# Mutating an antibody Fv against the sulfur carrier protein ThiS

The starting design is an antibody Fv modelled against the bacterial sulfur carrier protein ThiS. All structures and binding effects here come from computation, not experiment. Numbering runs sequentially along each chain rather than following an antibody scheme.

Target: MQVQVNSEKIEIEEGLTIDKFFFSYANKEARGVALAVNDSVVSRKDWAQTVLHENDRILIITATQGG

Starting design: VH: QVQLVQSGSELKKPGASVKVSCKASGYTFDDLDIHWVRQAPGQGLEWMGWISDYTIKPTYADDFKGRFVFSLDTSVSTAYLQISSLKAEDTAVYYCARNDDDILELAYWGQGTLVTVSS VL: DIVMTQSPLSLPVTPGEPASISCKSSQSLYHPEDGIDMLAWYLQKPGQSPQLLIYWAYFRASGVPDRFSGSGSGTDFTLKISRVEAEDVGVYYCKQDYKLYAFGQGTKLEIK

Heavy-chain Leu104 and light-chain Ile36, Trp56 and Phe59 cover a largely nonpolar target surface that includes Ala34, Val41, Leu59 and Ile61. Heavy-chain Asp30 and Asp31 form salt bridges with target Arg44 and Arg31, respectively, while heavy-chain Asp102 hydrogen-bonds to target Ser43 and the Arg44 backbone. Both chains meet the target's C-terminal tail. Each mutant is made from, and compared with, the best design so far.

## Light-chain phenylalanine 59 to leucine and tyrosine 101 to arginine

This mutant is expected to be a weaker binder and is set aside. Light-chain Phe59 lies against target Ala36, Asp39, Val41 and Leu59, but the smaller leucine reaches only Asp39. Arginine gives up the tyrosine's packing on target Gln65. Either loss of aromatic surface could be responsible.

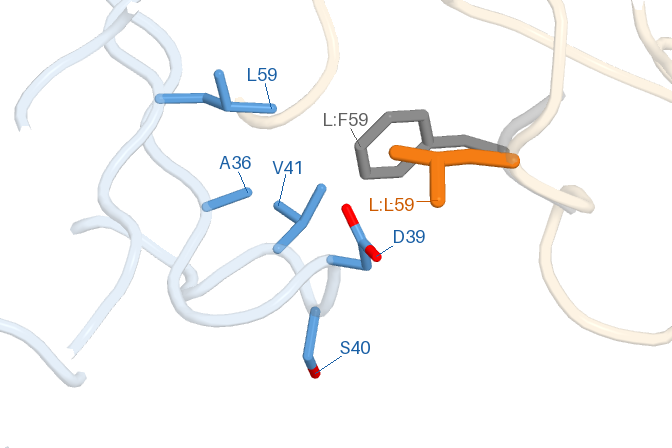
Light-chain phenylalanine 59 to leucine near target Ala36, Asp39, Val41 and Leu59, with the old side chain gray, the new one orange and the target blue. Each close-up shows one of several predicted models, with close polar atoms joined by dashes; a bond that most other predictions lack is treated as absent in the text.

## Heavy-chain aspartate 102 to glutamate

The mutation brings a large predicted loss and is dropped. The aspartate in CDR-H3 hydrogen-bonds to target Ser43 and the Arg44 backbone, whereas the mutant cannot be placed with confidence. Since the charge is unchanged, the site probably depends on side-chain length.

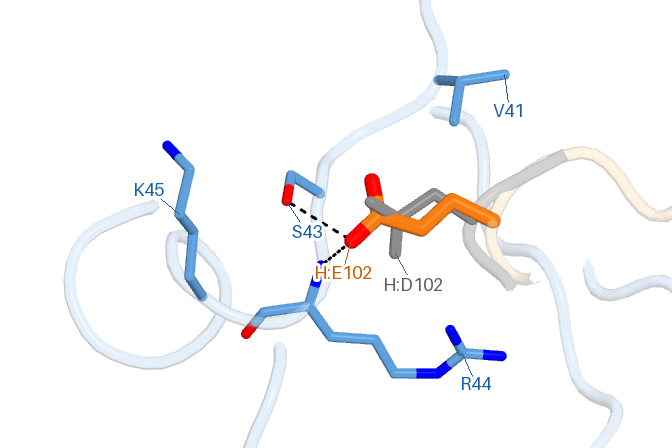
Heavy-chain aspartate 102 to glutamate near target Ser43 and Arg44.

## Heavy-chain asparagine 99 to threonine

Predicted binding is essentially unchanged, so asparagine stays. Threonine lacks its hydrogen bond to the target's Gly66 backbone, and light-chain Leu100 loses one to target Gln65. These bonds to the tail seem to contribute little here.

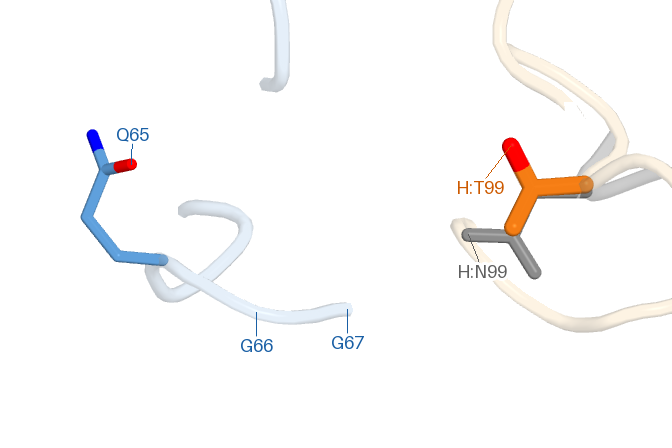
Heavy-chain asparagine 99 to threonine near target Gln65, Gly66 and Gly67.

## Light-chain aspartate 34 to asparagine and methionine 38 to phenylalanine

The pair gives a predicted gain and is carried forward. In CDR-L1, Asn34 still touches target Ile61 and adds a hydrogen bond to the Thr62 backbone; an amide can donate such bonds, unlike a carboxylate. Light-chain Phe38 packs against target Ile61 and Thr64, where methionine has no stable contact. Heavy-chain Asp33 also gains a salt bridge to target Arg31. Neither mutation can be credited alone.

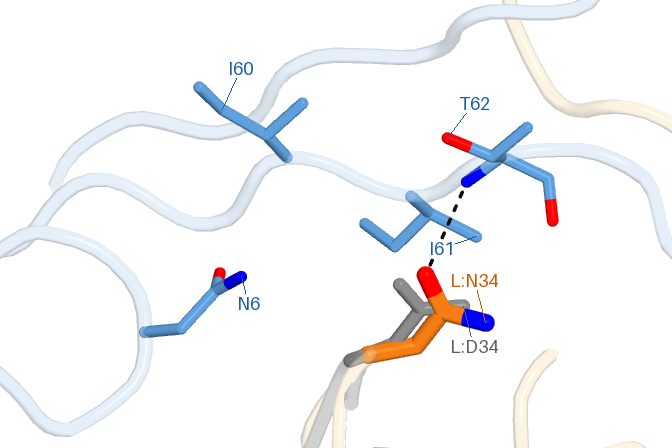
Light-chain aspartate 34 to asparagine near target Ile61 and Thr62.

## Light-chain glycine 35 to leucine and tyrosine 101 to glutamine

This mutant is expected to be a stronger binder and becomes the best design so far. Leucine reaches target Asn6, Ser7 and Leu59 from a position that had no lasting contact. In CDR-L3, glutamine trades the tyrosine's packing on target Gln65 for packing and a hydrogen bond at the Gly66 backbone. Added nonpolar cover and a polar partner for the tail may both help.

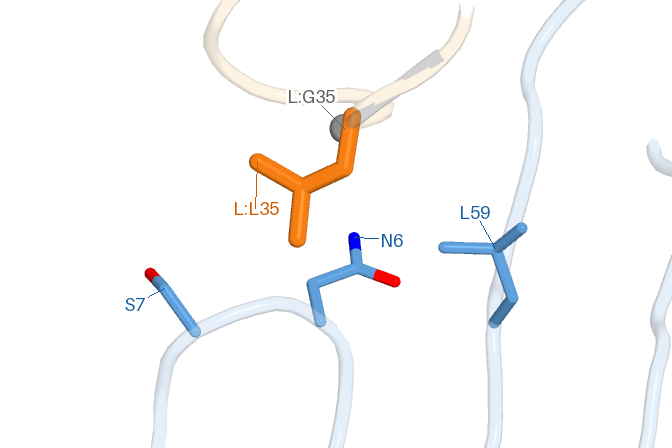
Light-chain glycine 35 to leucine near target Asn6, Ser7 and Leu59.

## Heavy-chain aspartate 102 to glycine and light-chain glutamate 33 to arginine

A large predicted loss rules this pair out. Glycine forfeits the hydrogen bonds to target Ser43 and Arg44 and only grazes Ala34 and Val41. Light-chain Arg33 retains the backbone hydrogen bond to target Asn6. Given the glutamate result, heavy-chain position 102 is the likelier cause, although the charge reversal may contribute.

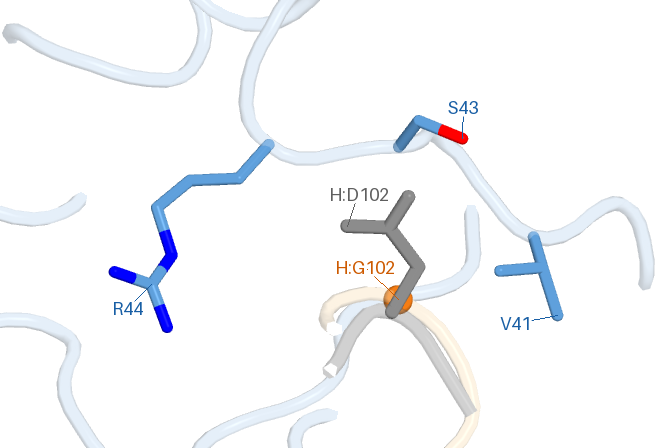
Heavy-chain aspartate 102 to glycine near target Val41, Ser43 and Arg44.

## Heavy-chain tyrosine 54 to aspartate and leucine 104 to methionine

The mutant is expected to be a much weaker binder and is discarded. Aspartate replaces packing on target Arg31 with a salt bridge. Methionine keeps target Gly32, Ile61 and Ala63 and touches Thr62, but loses Val33 and Ala34. Branched leucine may fill this site better, though the two effects are not separated.

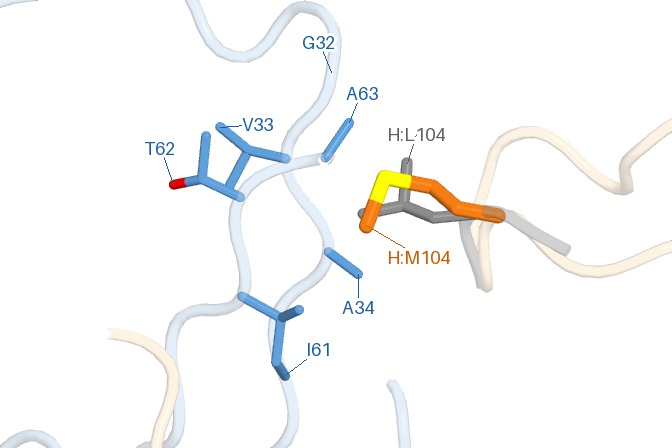
Heavy-chain leucine 104 to methionine near target Val33, Ala34 and Ile61.

## Light-chain isoleucine 36 to leucine and aspartate 97 to glycine

These mutations leave predicted binding about level and are not kept. Leucine covers target Leu59 and Ile61 just as isoleucine does. Light-chain position 97 hydrogen-bonds to target Thr64 through its own backbone, so the bond survives removal of the side chain.

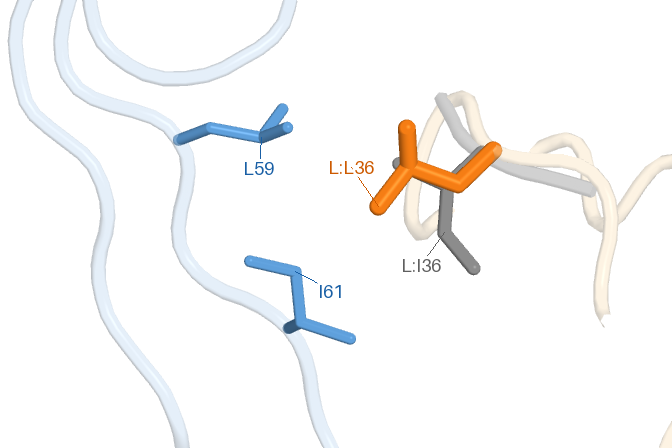
Light-chain isoleucine 36 to leucine near target Leu59 and Ile61.

## Heavy-chain isoleucine 103 to proline and light-chain tyrosine 55 to phenylalanine

The result is a large predicted loss, and both are dropped. Both original residues rest on target Val41; phenylalanine still does, but proline does not. Proline also removes a backbone NH and may distort CDR-H3, making it the likelier, though unisolated, cause. A new salt bridge from heavy-chain Asp101 to target Arg44 does not compensate.

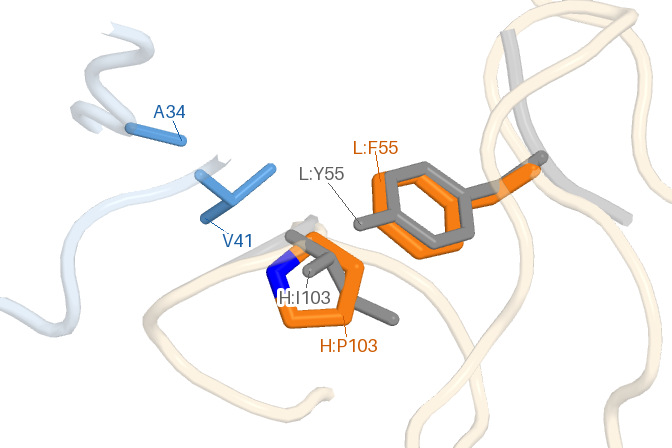
Light-chain tyrosine 55 to phenylalanine and heavy-chain isoleucine 103 to proline near target Ala34 and Val41.

## Light-chain phenylalanine 59 to tryptophan

This single mutation yields a predicted gain and is retained. In the best design so far, the CDR-L2 phenylalanine touches target Asp39 and Val41; tryptophan covers Ala36 and Ser40 as well. The broader ring apparently outweighs a lost contact between light-chain Ile36 and target Leu59, consistent with the loss in the mutant carrying the smaller leucine here.

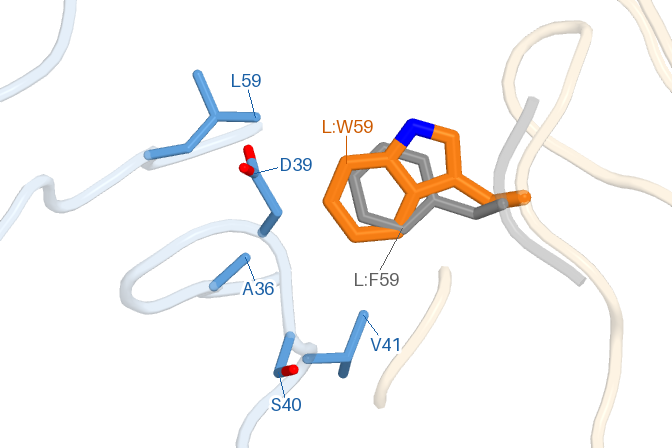
Light-chain phenylalanine 59 to tryptophan near target Ala36, Asp39, Ser40 and Val41.

## Heavy-chain aspartate 30 to tryptophan and light-chain asparagine 34 to isoleucine

A weaker binder is expected, so neither mutation is adopted. Tryptophan still touches target Arg31 but cannot form the salt bridge to Arg44. Isoleucine still touches target Ile61 but lacks the hydrogen bond to Thr62, and light-chain Glu33 loses its bond to target Asn6. Polar interactions are apparently sacrificed without new packing in return.

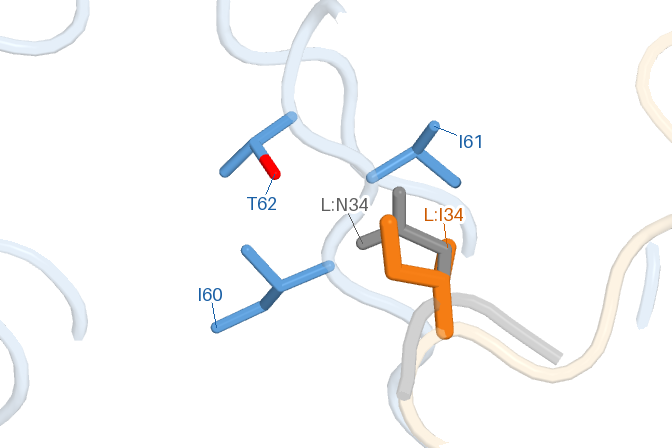
Light-chain asparagine 34 to isoleucine near target Ile61 and Thr62.

## Light-chain lysine 99 to arginine

No real change is predicted, and lysine remains. It has no persistent target contact, and arginine merely brushes target Gln65, as suits a conservative swap at the interface edge.

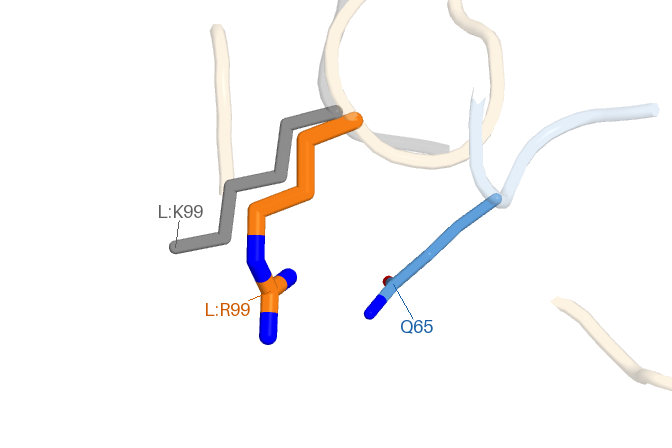
Light-chain lysine 99 to arginine near target Gln65.

## Heavy-chain phenylalanine 29 to tyrosine and tyrosine 54 to glutamate

This mutant is predicted to bind about as well and is not kept. Tyr29 loses the phenylalanine's packing on target Arg44 and Lys45. Glutamate keeps contact with target Arg31 and adds a salt bridge, but heavy-chain Asp30 loses its bridge to target Arg44. The changes may offset one another.

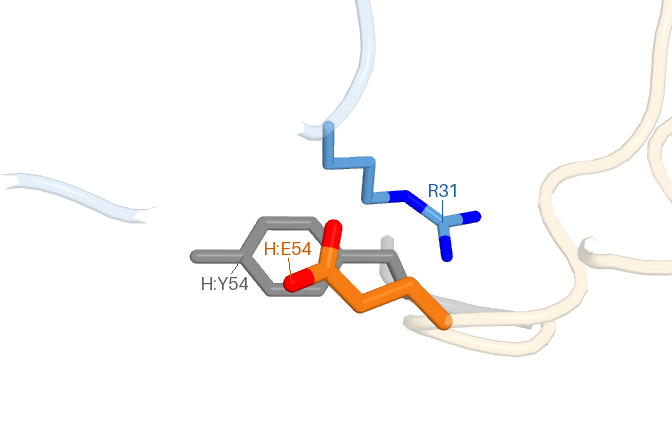
Heavy-chain tyrosine 54 to glutamate near target Arg31.

## Heavy-chain phenylalanine 29 to tyrosine

Alone, this mutation is predicted to be neutral, and phenylalanine stays. Tyrosine packs against target Arg44 and exchanges packing on Lys45 for a hydrogen bond to its backbone, apparently an even trade.

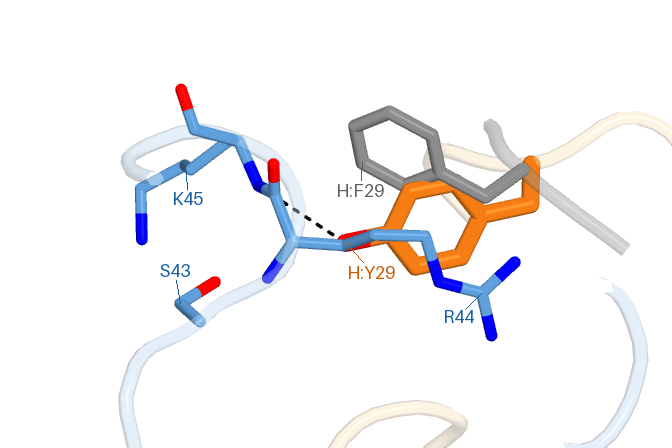
Heavy-chain phenylalanine 29 to tyrosine near target Arg44 and Lys45.

## Heavy-chain phenylalanine 29 to tyrosine and aspartate 33 to glutamate

Predicted binding holds steady, and the pair is left out. Tyrosine keeps target Arg44 but not Lys45, while glutamate loses the salt bridge to target Arg31. Heavy-chain Asp31 also pairs with that arginine, which may make the bridge dispensable.

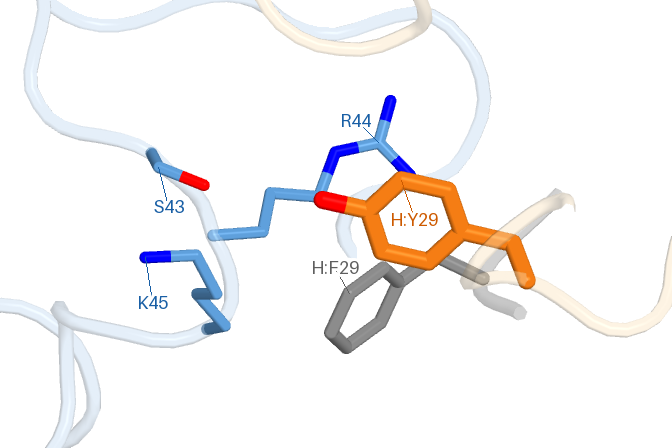
Heavy-chain phenylalanine 29 to tyrosine near target Ser43, Arg44 and Lys45.

## Heavy-chain aspartate 101 to valine and light-chain phenylalanine 38 to tyrosine

Neither a gain nor a loss is predicted, so the best design so far stands. Valine loses the backbone hydrogen bond to target Arg44 and only skims Val33 and Arg44. Tyrosine preserves packing on target Ile61 and Thr64 and hydrogen-bonds to the Thr62 backbone. Light-chain Asn34 loses its own bond there, suggesting that one partner simply replaces another.

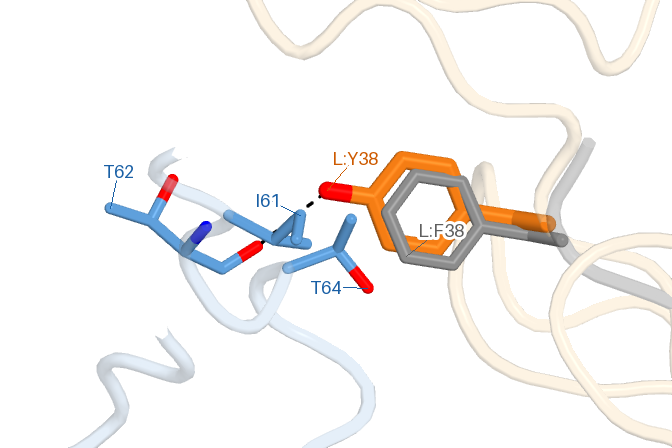
Light-chain phenylalanine 38 to tyrosine near target Ile61, Thr62 and Thr64.

## Heavy-chain tyrosine 54 to glutamate

By itself, this mutation makes little predicted difference and is not adopted. Glutamate again adds a salt bridge to target Arg31 while heavy-chain Asp30 loses its bridge to target Arg44. Tolerance of an acid here points toward heavy-chain Met104 in the earlier large loss, although aspartate is shorter and is never tested alone.

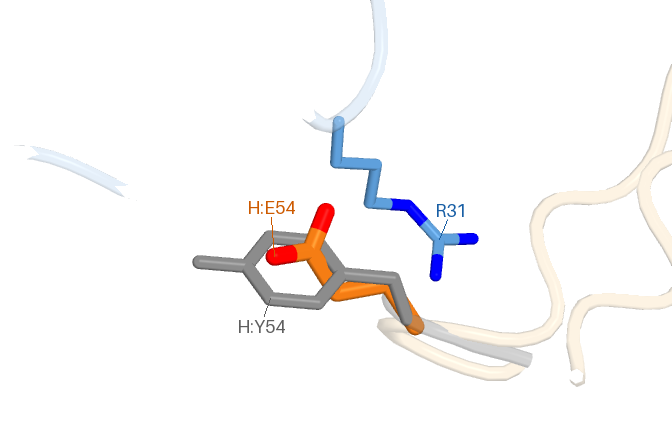
Heavy-chain tyrosine 54 to glutamate beside target Arg31.

## Heavy-chain tyrosine 54 to glutamate and light-chain leucine 100 to valine

The mutant is expected to bind comparably and is not carried forward. Glutamate only packs against target Arg31; heavy-chain Asp53 gains a salt bridge there, and Asp30 loses its bridge to target Arg44. Valine, like leucine, makes just glancing contact with target Gly66, so little seems at stake.

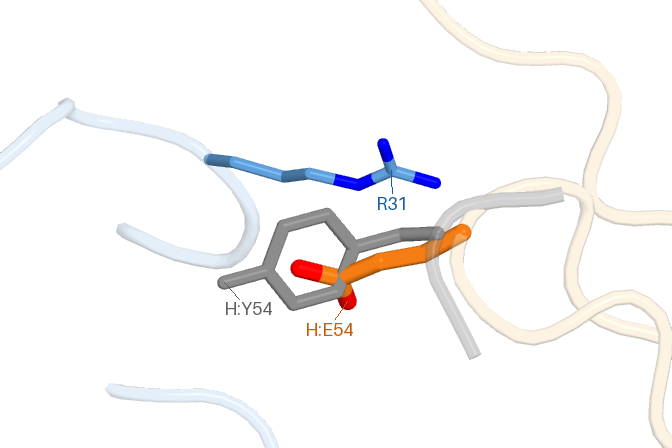
Heavy-chain tyrosine 54 to glutamate next to target Arg31.

## The best design and what ThiS favors

The best design carries five light-chain mutations: aspartate 34 to asparagine, glycine 35 to leucine, methionine 38 to phenylalanine, phenylalanine 59 to tryptophan and tyrosine 101 to glutamine. It shows a large predicted gain over the start, with a confidently modelled interface.

Final design: VH: QVQLVQSGSELKKPGASVKVSCKASGYTFDDLDIHWVRQAPGQGLEWMGWISDYTIKPTYADDFKGRFVFSLDTSVSTAYLQISSLKAEDTAVYYCARNDDDILELAYWGQGTLVTVSS VL: DIVMTQSPLSLPVTPGEPASISCKSSQSLYHPENLIDFLAWYLQKPGQSPQLLIYWAYWRASGVPDRFSGSGSGTDFTLKISRVEAEDVGVYYCKQDYKLQAFGQGTKLEIK

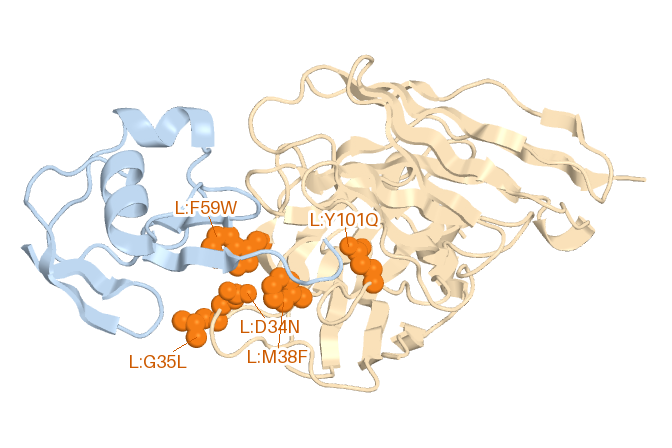
The final complex, with the target pale blue, the binder pale orange and side chains that differ from the start as orange spheres.

The predictions favor broad nonpolar coverage of target Ala34, Ala36, Val41, Leu59 and Ile61. Heavy-chain Ile103 and Leu104 and light-chain Trp56 supply it, together with an aliphatic residue at light-chain 36, an aromatic one at 38, leucine at 35 and, most clearly, tryptophan at 59.

Around that surface, they favor precisely placed polar groups: heavy-chain Asp102 at target Ser43 and Arg44, and light-chain Asn34 and Gln101 at the target's Thr62 and Gly66 backbones, although both amides are supported only by paired mutations. Acidic heavy-chain residues complement target Arg31 and Arg44, but further salt bridges bring no predicted gain.

The clearest change to avoid is lengthening heavy-chain Asp102. Glycine there, proline at heavy-chain 103 and methionine at 104 each accompany a large predicted loss, while shrinking light-chain 59 or making heavy-chain 30 and light-chain 34 nonpolar accompanies a smaller one.